# Building a nanobody against a plasmid stabilization protein, one replacement at a time

## The starting design and how it sat

The target was a plasmid stabilization protein from Lachnospiraceae, and the chain used may be only one domain of it. The binder was a nanobody, a single antibody domain that reaches its target mainly through three loops, CDR1, CDR2 and CDR3. Both chains are numbered sequentially from their first residue.

Target sequence: MEIVYSKQAVKDLKSIQKQEAIKIMEQIAKLPLGDVKALQGSEGQRYRLRVGRYRALFYYLENDIIIYKVAPRSKIYKGDYL

Starting binder sequence: QVQLVESGGGLVQAGGSLRLSCAASRRTDDLNVMAWFRQAPGKEREFVAKIESVGDSTTYGDSVKGRFTISRDNAEYLVYLQMDSLKPEDTAVYYCAARTFITSSVRPETYEYWGQGTQVTVSS

The predicted pose of the binder on its target:
Amino acid sequence: MEIVYSKQAVKDLKSIQKQEAIKIMEQIAKLPLGDVKALQGSEGQRYRLRVGRYRALFYYLENDIIIYKVAPRSKIYKGDYL
Amino acid sequence: QVQLVESGGGLVQAGGSLRLSCAASRRTDDLNVMAWFRQAPGKEREFVAKIESVGDSTTYGDSVKGRFTISRDNAEYLVYLQMDSLKPEDTAVYYCAARTFITSSVRPETYEYWGQGTQVTVSS
């Protein structure tokens, strides 16, 4: 099992304050452990990891975890599950 | 294309220290992971350390953790490997590697660019 960041997820993390981005990546590295919840949507099963005020959105592809968005809770929308 | 050039290898006594450098032929914002690998004669290429552009996050192989330190000079697109408390089993060719994507993988197959290597020899 490996963790892969999409281009958008890397861009998201670079826009976050360095100390916060480090904490987020440390918690992502512990996946599937952590404050994880399944998200309801029409696309394949999506999940979010909570890290303070931030959420990391992810799904499984085969045996890998794909991080595709990192944003504050207020910026997570239904379209993010597509 | 990006060319990686290692330097700083040589002969050192056990217990000594050595610092390797890796320079990219040109700077690019797309190199999000820089890493060191090593290969001893007759063995597979082994992950040593990596540093990621986001937060300068570092990861070490178990055999070098606590003795080696990877770091980056943000102004000069240089990556260093400080090797302390060297042992004869650290003897290998050390390779600098880079890739554009961030993943937890330490497998050599995930790296897009490779240096030609620098020899490190640790004598008893």

The modelled site combined two surfaces of the target. One was helical and rich in lysine, with K7, K14 and K18 interspersed with the hydrophobic residues V10, L13, I22 and M25. The other was a strand running from E2 through I3 and V4 to Y5, with S6 in the loop just after it.

In the starting model, the binder's CDR1 and CDR2 lay over the helices. N32 hydrogen-bonded to the target's K14, V54 rested against L13, K14 and M25, and D56 formed a salt bridge with K18. CDR3 ran along the strand. There, I102 paired backbone to backbone with Y5, and S104 did the same with I3. T103 also hydrogen-bonded to the backbone of I3, while S105 and R107 both engaged E2, the latter through a salt bridge.

Every binding effect described here, like every structure, comes from a prediction model and not from a laboratory test.

## N32->Y

The first round replaced the polar N32 of CDR1 with tyrosine. N32->Y was evaluated for its effect on binding to the target, and the predicted call was unfavorable, so the starting design stayed the current lead. N32 had hydrogen-bonded to the target's K14. The model could not place Y32 with any certainty, so that contact was no longer dependable. Tyrosine is much bulkier than asparagine, and the likely reason is that this spot had no ready room for the larger ring.

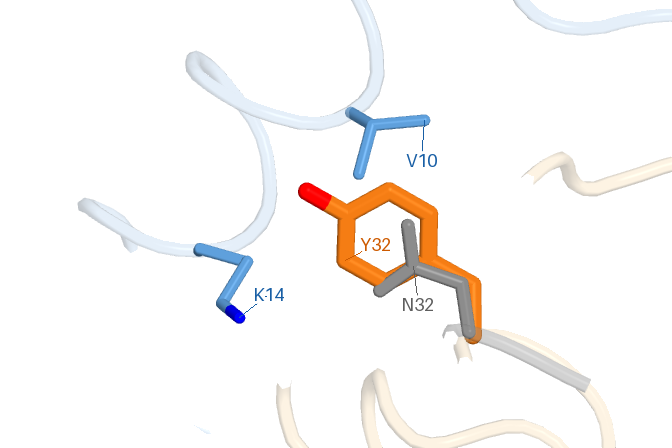
Close-up of N32->Y, with the old side chain in gray, the new one in orange and the target's V10 and K14 in blue. The close-ups each come from a single predicted structure, whose polar contacts are dashed; the text goes by what most predictions agree on, which may be fewer bonds.

## S104->T

This round turned to CDR3, where S104 lay beside the target's strand, and replaced it with threonine. Once S104->T was introduced, the binder became a tighter binder by prediction, and T104 was carried forward in the new current lead. The listed contacts were the same before and after: backbone pairing with the target's I3, a side-chain hydrogen bond to the I3 backbone, and packing against I3. Threonine keeps serine's hydroxyl and adds a methyl group, but the contacts themselves do not explain the gain.

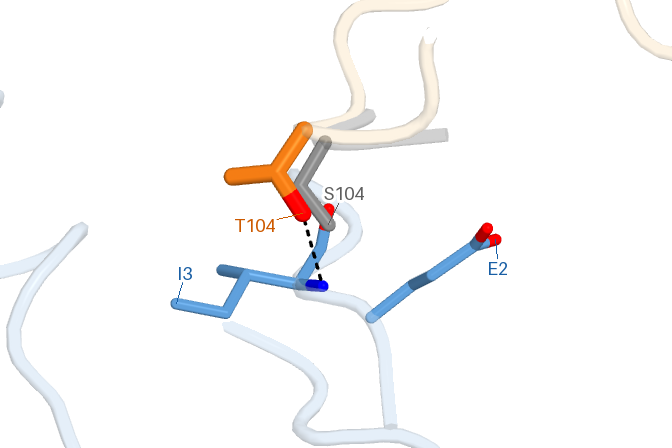
Close-up of S104->T, with the target's E2 and I3 drawn.

## T104->G with E112->D

Two CDR3 replacements came together here: T104->G, and E112->D at a position with no steady target contact. The modelled grip of the T104->G, E112->D variant on the target was far looser than before, and the current lead was kept. T104 had bonded to and packed against the target's I3, whereas neither G104 nor D112 could be placed reliably. Glycine has no side chain to supply the lost hydroxyl or packing, which probably contributed, though the pair was never separated.

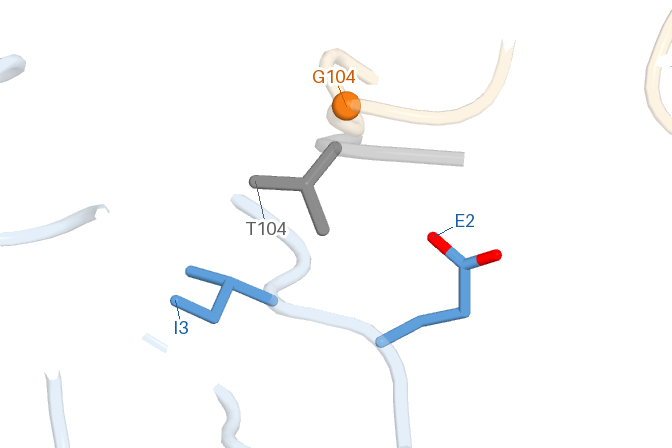
Close-up of T104->G, with the target's E2 and I3 drawn.

## D56->E

In CDR2, D56 was replaced by glutamate, which has the same charge on a longer side chain. D56->E was evaluated for its effect on binding to the target, and the predicted call was unfavorable; D56 stayed in the current lead. Both versions formed a salt bridge with the target's K18, so a change in charge cannot be the cause. The extra length may have suited the site less well, but the contacts do not show how.

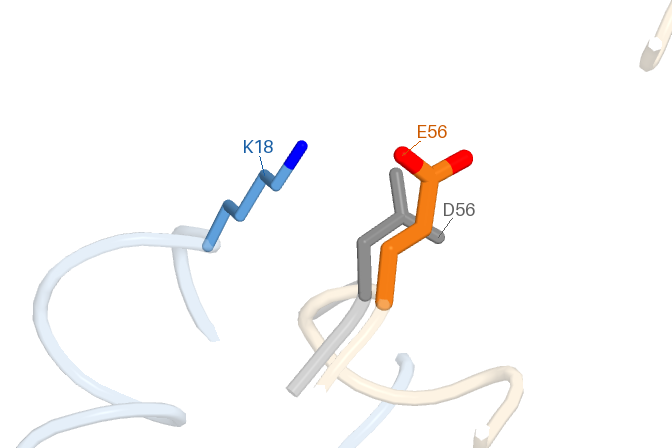
Close-up of D56->E, with the target's K18 drawn.

## T103->S

The next replacement trimmed a methyl group from CDR3, changing T103 to serine. Once T103->S was introduced, the binder was predicted to become a tighter binder, and S103 joined T104 in the new current lead. On paper the contacts got poorer: T103 had hydrogen-bonded to the backbone of the target's I3 and packed against V4, and S103 kept only the packing. The contact list therefore does not account for the improvement. It is a useful reminder that counting bonds is not the same as judging an interface.

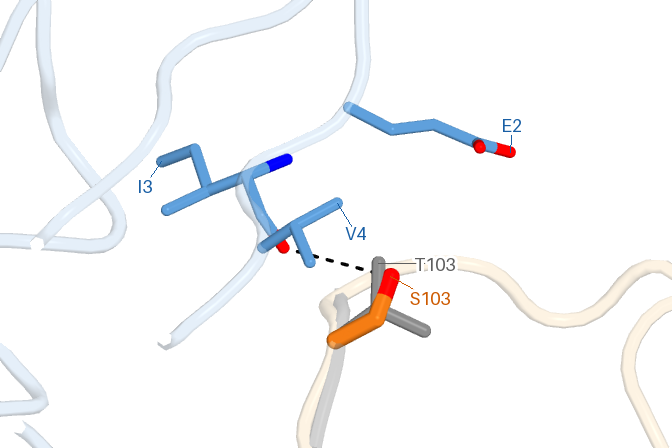
Close-up of T103->S, with the target's E2, I3 and V4 drawn.

## S105->E with R107->L

Both of these CDR3 replacements fell where the binder met the target's E2. The S105->E, R107->L variant's grip on the target was looser than before, according to the model, and the current lead did not change. S105 had hydrogen-bonded to E2, and R107 had formed a salt bridge with it. E105 still packed there and bonded through its backbone, but it brought a second negative charge close to E2, while L107 made no steady contact. T104 picked up a hydrogen bond to E2, which evidently did not compensate. Together the two changes swapped attraction for repulsion, a plausible reason for the loss, though their shares cannot be divided.

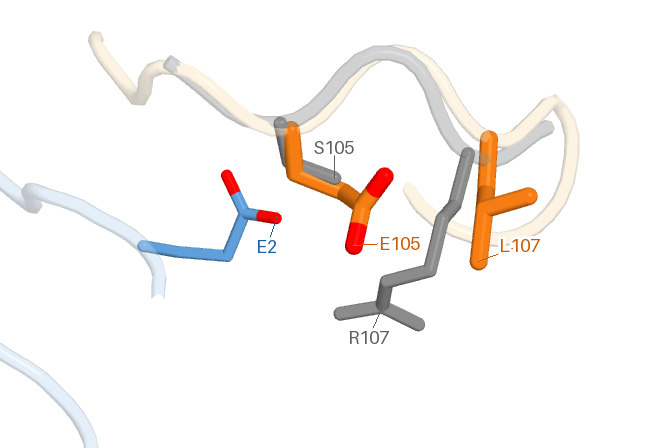
Close-up of S105->E and R107->L, with the target's E2 drawn.

## G55->N with S103->F and T104->W

This round combined one CDR2 replacement, G55->N, with two large aromatic ones in CDR3, S103->F and T104->W. The trio was evaluated for its effect on binding to the target, and the predicted call was strongly unfavorable, leaving the current lead in place. G55 had made only marginal contact with the target's K18 and I22, S103 had packed against V4, and T104 had bonded to I3. None of the three new side chains could be positioned with confidence. Two bulky rings where small residues had lain along the strand probably crowded it, but the trio was tested only as a set.

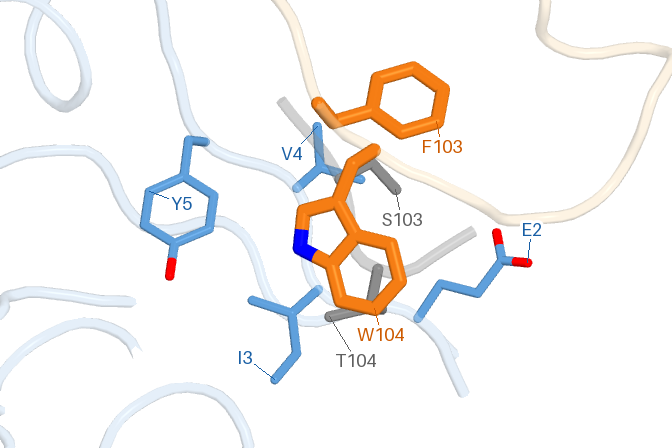
Close-up of T104->W and S103->F, with the variant laid onto the earlier design's pose and the target's E2, I3, V4 and Y5 drawn.

## G55->R with D56->L and T104->S

Here G55->R and D56->L changed neighboring CDR2 positions, while T104->S restored the original serine in CDR3. Once the three were introduced, the binder became a tighter binder in the model's estimate, and all three passed into the new current lead.

The contacts shifted widely. R55 packed against the target's I22 and M25, where glycine had offered almost nothing. L56 lost the salt bridge with K18, and S104 now hydrogen-bonded to E2 instead of pairing with I3. In CDR1, D29 gained a backbone hydrogen bond to K14, and D30 formed a salt bridge with K7. Against that, V54 lost L13 and S105 lost E2. The new contacts at R55 and D30 may have outweighed the losses, but no single replacement can claim the result.

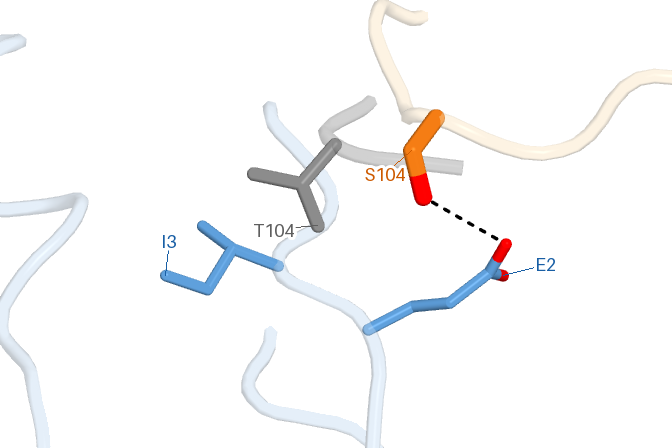
Close-up of T104->S, with the target's E2 and I3 drawn.

## R55->L

The new arginine was then replaced by leucine. The R55->L variant's predicted grip on the target was looser than before, so R55 stayed. L55 still packed against the target's I22 and M25 and even added K18. S53 gained a hydrogen bond to K14, and V54 recovered L13. The one listed loss was F101's packing against S6, over in CDR3. The contacts mostly point the other way and do not explain the outcome.

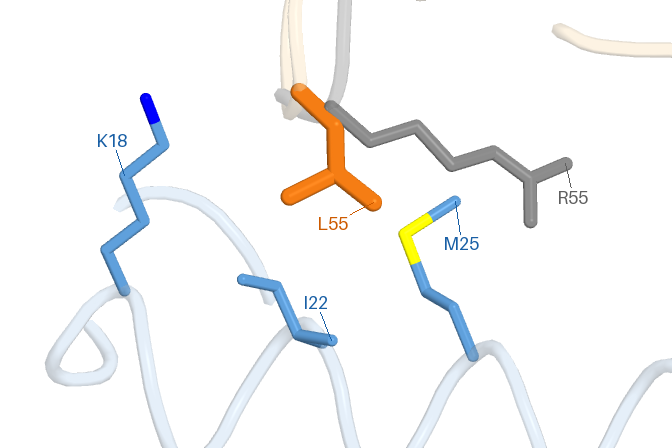
Close-up of R55->L, with the target's K18, I22 and M25 drawn.

## V54->Y

V54, the small hydrophobic residue of CDR2, was replaced by tyrosine. V54->Y was evaluated for its effect on binding to the target, and the predicted call was strongly unfavorable; the current lead kept its valine. V54 had packed against the target's M25, while the position of Y54 was left unresolved. Tyrosine's size is the likeliest problem at a spot that had held a compact side chain.

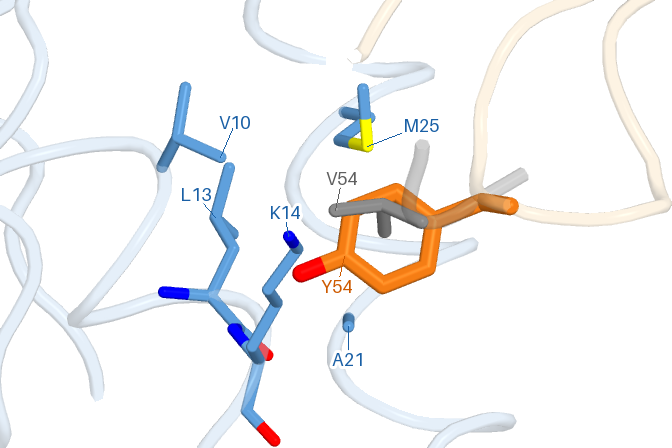
Close-up of V54->Y, with the target's V10, L13, K14, A21 and M25 drawn.

## S53->A with R55->G and S104->A

These three replacements all shortened or stripped side chains: S53->A and R55->G in CDR2, and S104->A in CDR3. Once they were introduced, the binder became a far weaker binder by prediction, and the current lead stood. A53 kept only a slight touch on the target's K14, G55 gave up R55's packing against I22 and M25, and A104 lost the hydrogen bond to E2. F101 also lost S6. Removing both bulk and a hydroxyl plausibly thinned the interface, with no way to rank the three.

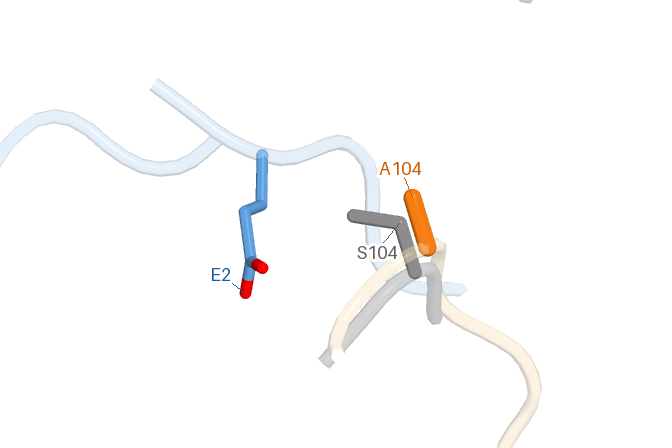
Close-up of S104->A, with the target's E2 drawn.

## F101->N

In CDR3, the aromatic F101 was replaced by the smaller, polar asparagine. The F101->N variant's grip on the target was expected to be far looser than before, and F101 remained in the current lead. F101 had packed against the target's V4 and S6; N101 kept V4 but not S6. S53 gained a hydrogen bond to K14 and V54 packed against K14, yet neither rescued the design. The loss of a large hydrophobic surface is the probable reason.

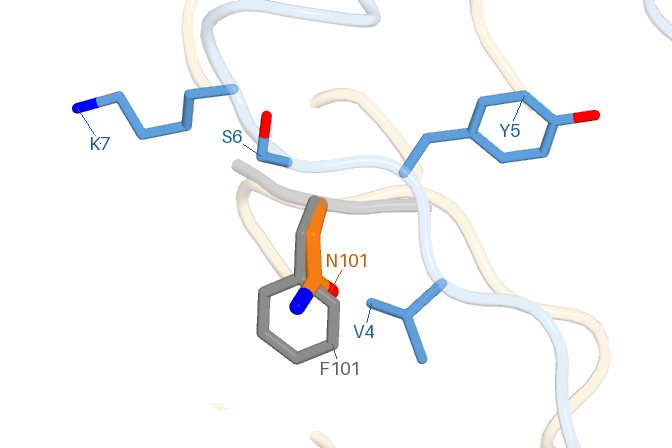
Close-up of F101->N, with the target's V4, Y5, S6 and K7 drawn.

## S103->D

S103 was replaced by aspartate, which is similar in size but negatively charged. S103->D was evaluated for its effect on binding to the target, and the predicted call was strongly unfavorable, so serine was retained. S103 had packed against the target's V4, and D103 could not be confidently located. A negative charge beside hydrophobic V4, on the same strand as the acidic E2, was probably poorly matched to its surroundings.

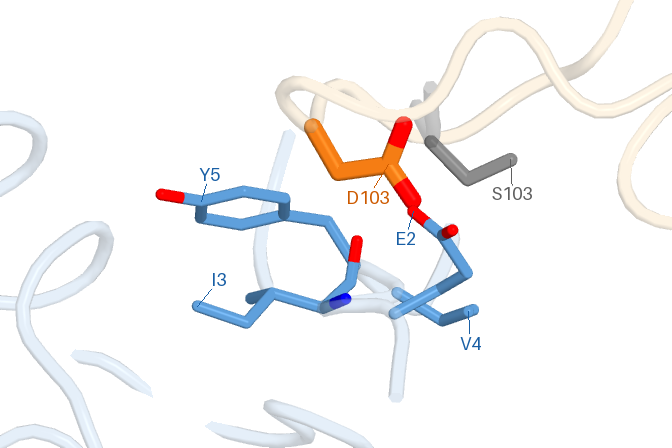
Close-up of S103->D, with the target's E2, I3, V4 and Y5 drawn.

## D30->Q with R55->M and F101->Q

One replacement per loop came together: D30->Q in CDR1, R55->M in CDR2 and F101->Q in CDR3. Once all three were introduced, the binder became a far weaker binder, as modelled, and the current lead was unchanged. Q30 lost D30's salt bridge and packing with the target's K7. M55 still packed against I22 and M25, and Q101 held V4 but not S6. S104 returned to pairing with I3 and gave up E2, while N32 and T100 lost their packing against V10 and K7. The missing charge at position 30 may have mattered, but the round does not isolate it.

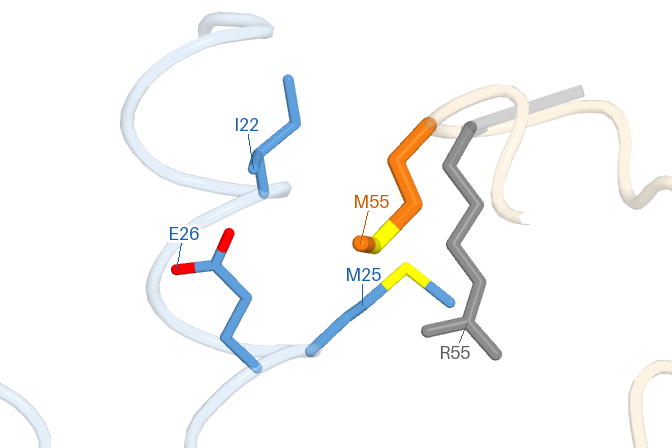
Close-up of R55->M, with the target's I22, M25 and E26 drawn.

## V54->N

V54 was replaced again, this time by asparagine. The V54->N variant's grip on the target was predicted to be far looser than before, and V54 stayed in the current lead. The valine's packing against the target's M25 gave way to a side chain the model could not pin down. Asparagine is not much different in size from valine but is polar, so the likely fault was a poor match to a hydrophobic neighbor.

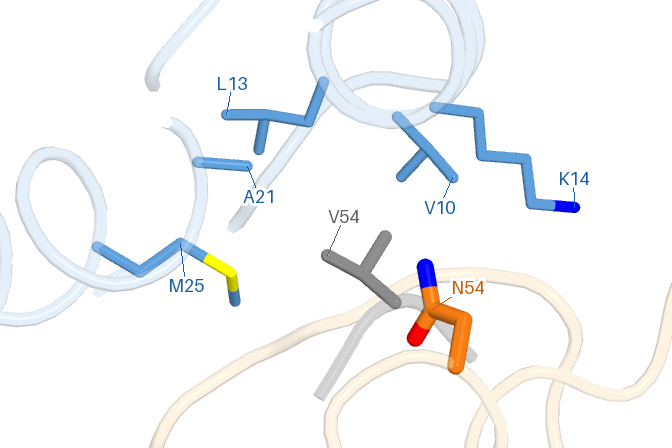
Close-up of V54->N, with the target's V10, L13, K14, A21 and M25 drawn.

## S53->W

S53, next door in CDR2, was replaced by tryptophan, the largest side chain available. S53->W was evaluated for its effect on binding to the target, and the predicted call was strongly unfavorable; the current lead kept serine. S53 had only grazed the target's V10 and K14, and W53 found no dependable position. So much bulk was probably hard to fit where a small residue had sat close to the helix.

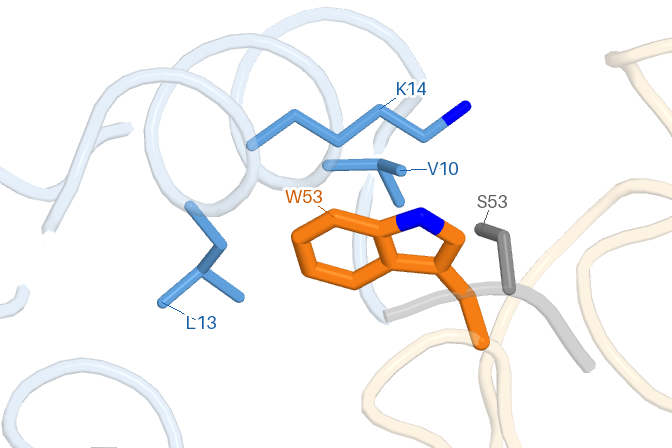
Close-up of S53->W, with the target's V10, L13 and K14 drawn.

## S53->R with F101->M and S104->I

This round joined S53->R in CDR2 to F101->M and S104->I in CDR3. Once the trio was introduced, the binder became a far weaker binder by the model's reckoning, and the current lead held. All three new side chains were uncertain in position. That put in doubt F101's packing against the target's V4 and S6, and S104's hydrogen bond to E2. Isoleucine cannot make that side-chain bond, one likely contributor among three.

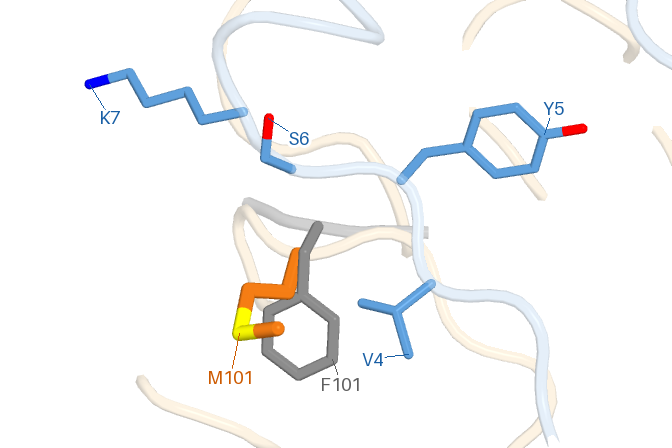
Close-up of F101->M, with the variant laid onto the earlier design's pose and the target's V4, Y5, S6 and K7 drawn.

## D30->E with L56->D

D30 in CDR1 was replaced by the longer acid glutamate, and L56 in CDR2 went back to the original aspartate. The D30->E, L56->D variant's grip on the target was tighter than before, by prediction, and both residues entered the new current lead. E30 kept the salt bridge and packing with the target's K7. D56 regained its salt bridge with K18, which leucine had barely met, and V54 packed against L13 once more. Restoring a negative charge near K18 is a reasonable explanation, but the contribution of D30->E was not tested apart from it.

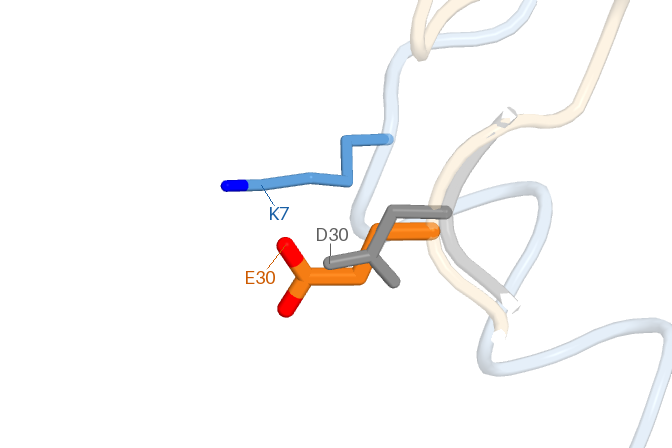
Close-up of D30->E, with the target's K7 drawn.

## S53->K

S53 was replaced by lysine. S53->K was evaluated for its effect on binding to the target, and the predicted call was unfavorable, so S53 stayed. The serine had made only light contact with the target's V10 and K14, whereas K53 set its positive charge close to that of K14. Repulsion between the two is the probable reason.

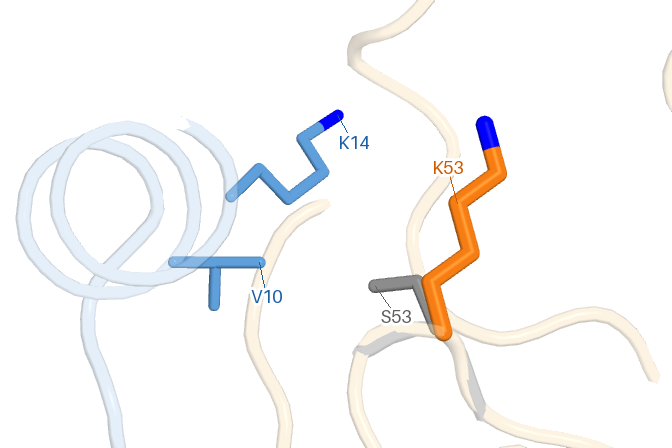
Close-up of S53->K, with the target's V10 and K14 drawn.

## The best design overall

The lead after D30->E with L56->D was the best of the run, and it was predicted to bind far better than the starting design. It differed from the start at only three positions: E30, R55 and S103. Positions 56 and 104 had both changed along the way and then returned to their original residues.

Final binder sequence: QVQLVESGGGLVQAGGSLRLSCAASRRTDELNVMAWFRQAPGKEREFVAKIESVRDSTTYGDSVKGRFTISRDNAEYLVYLQMDSLKPEDTAVYYCAARTFISSSVRPETYEYWGQGTQVTVSS

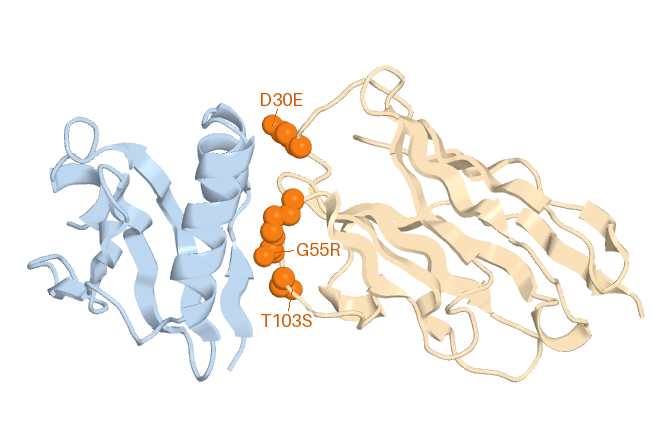
The whole final complex, with the target in pale blue, the binder in pale orange, and the side chains that differ from the start shown as orange spheres.

## What this target wants from a binder

The predictions favor a binder that answers the target's lysine-rich helices with negative charge. In the best design, E30 met K7 and D56 met K18. Aspartate did better than glutamate at 56 when the two were compared directly. Leucine there was once part of an improving set, so the salt bridge looks helpful but not indispensable. At 30, both acids served, and neutral glutamine appeared only in a losing combination.

Between those charges, the predictions favor a compact hydrophobic residue at 54, near L13 and M25; a large aromatic and a polar residue both fared far worse. Position 53 is best kept small and uncharged. Lysine and tryptophan each hurt on their own, and arginine and alanine appeared only in losing sets. At 55, arginine was preferred to leucine, though the contacts do not say why. Asparagine at 32, with its hydrogen bond to K14, was preferred to tyrosine.

Along the strand, the predictions favor phenylalanine at 101, packed against V4 and S6, since asparagine alone cost a great deal. Position 103 wants a small side chain without charge: serine was preferred to threonine, and aspartate was heavily penalized. At 104, serine and threonine both appeared in improved designs, while glycine, alanine, tryptophan and isoleucine appeared only in losing combinations, so a small hydroxyl-bearing residue is the safer choice. Finally, adding negative charge near E2 is best avoided, as is giving up R107, although those two changes were only ever tested together.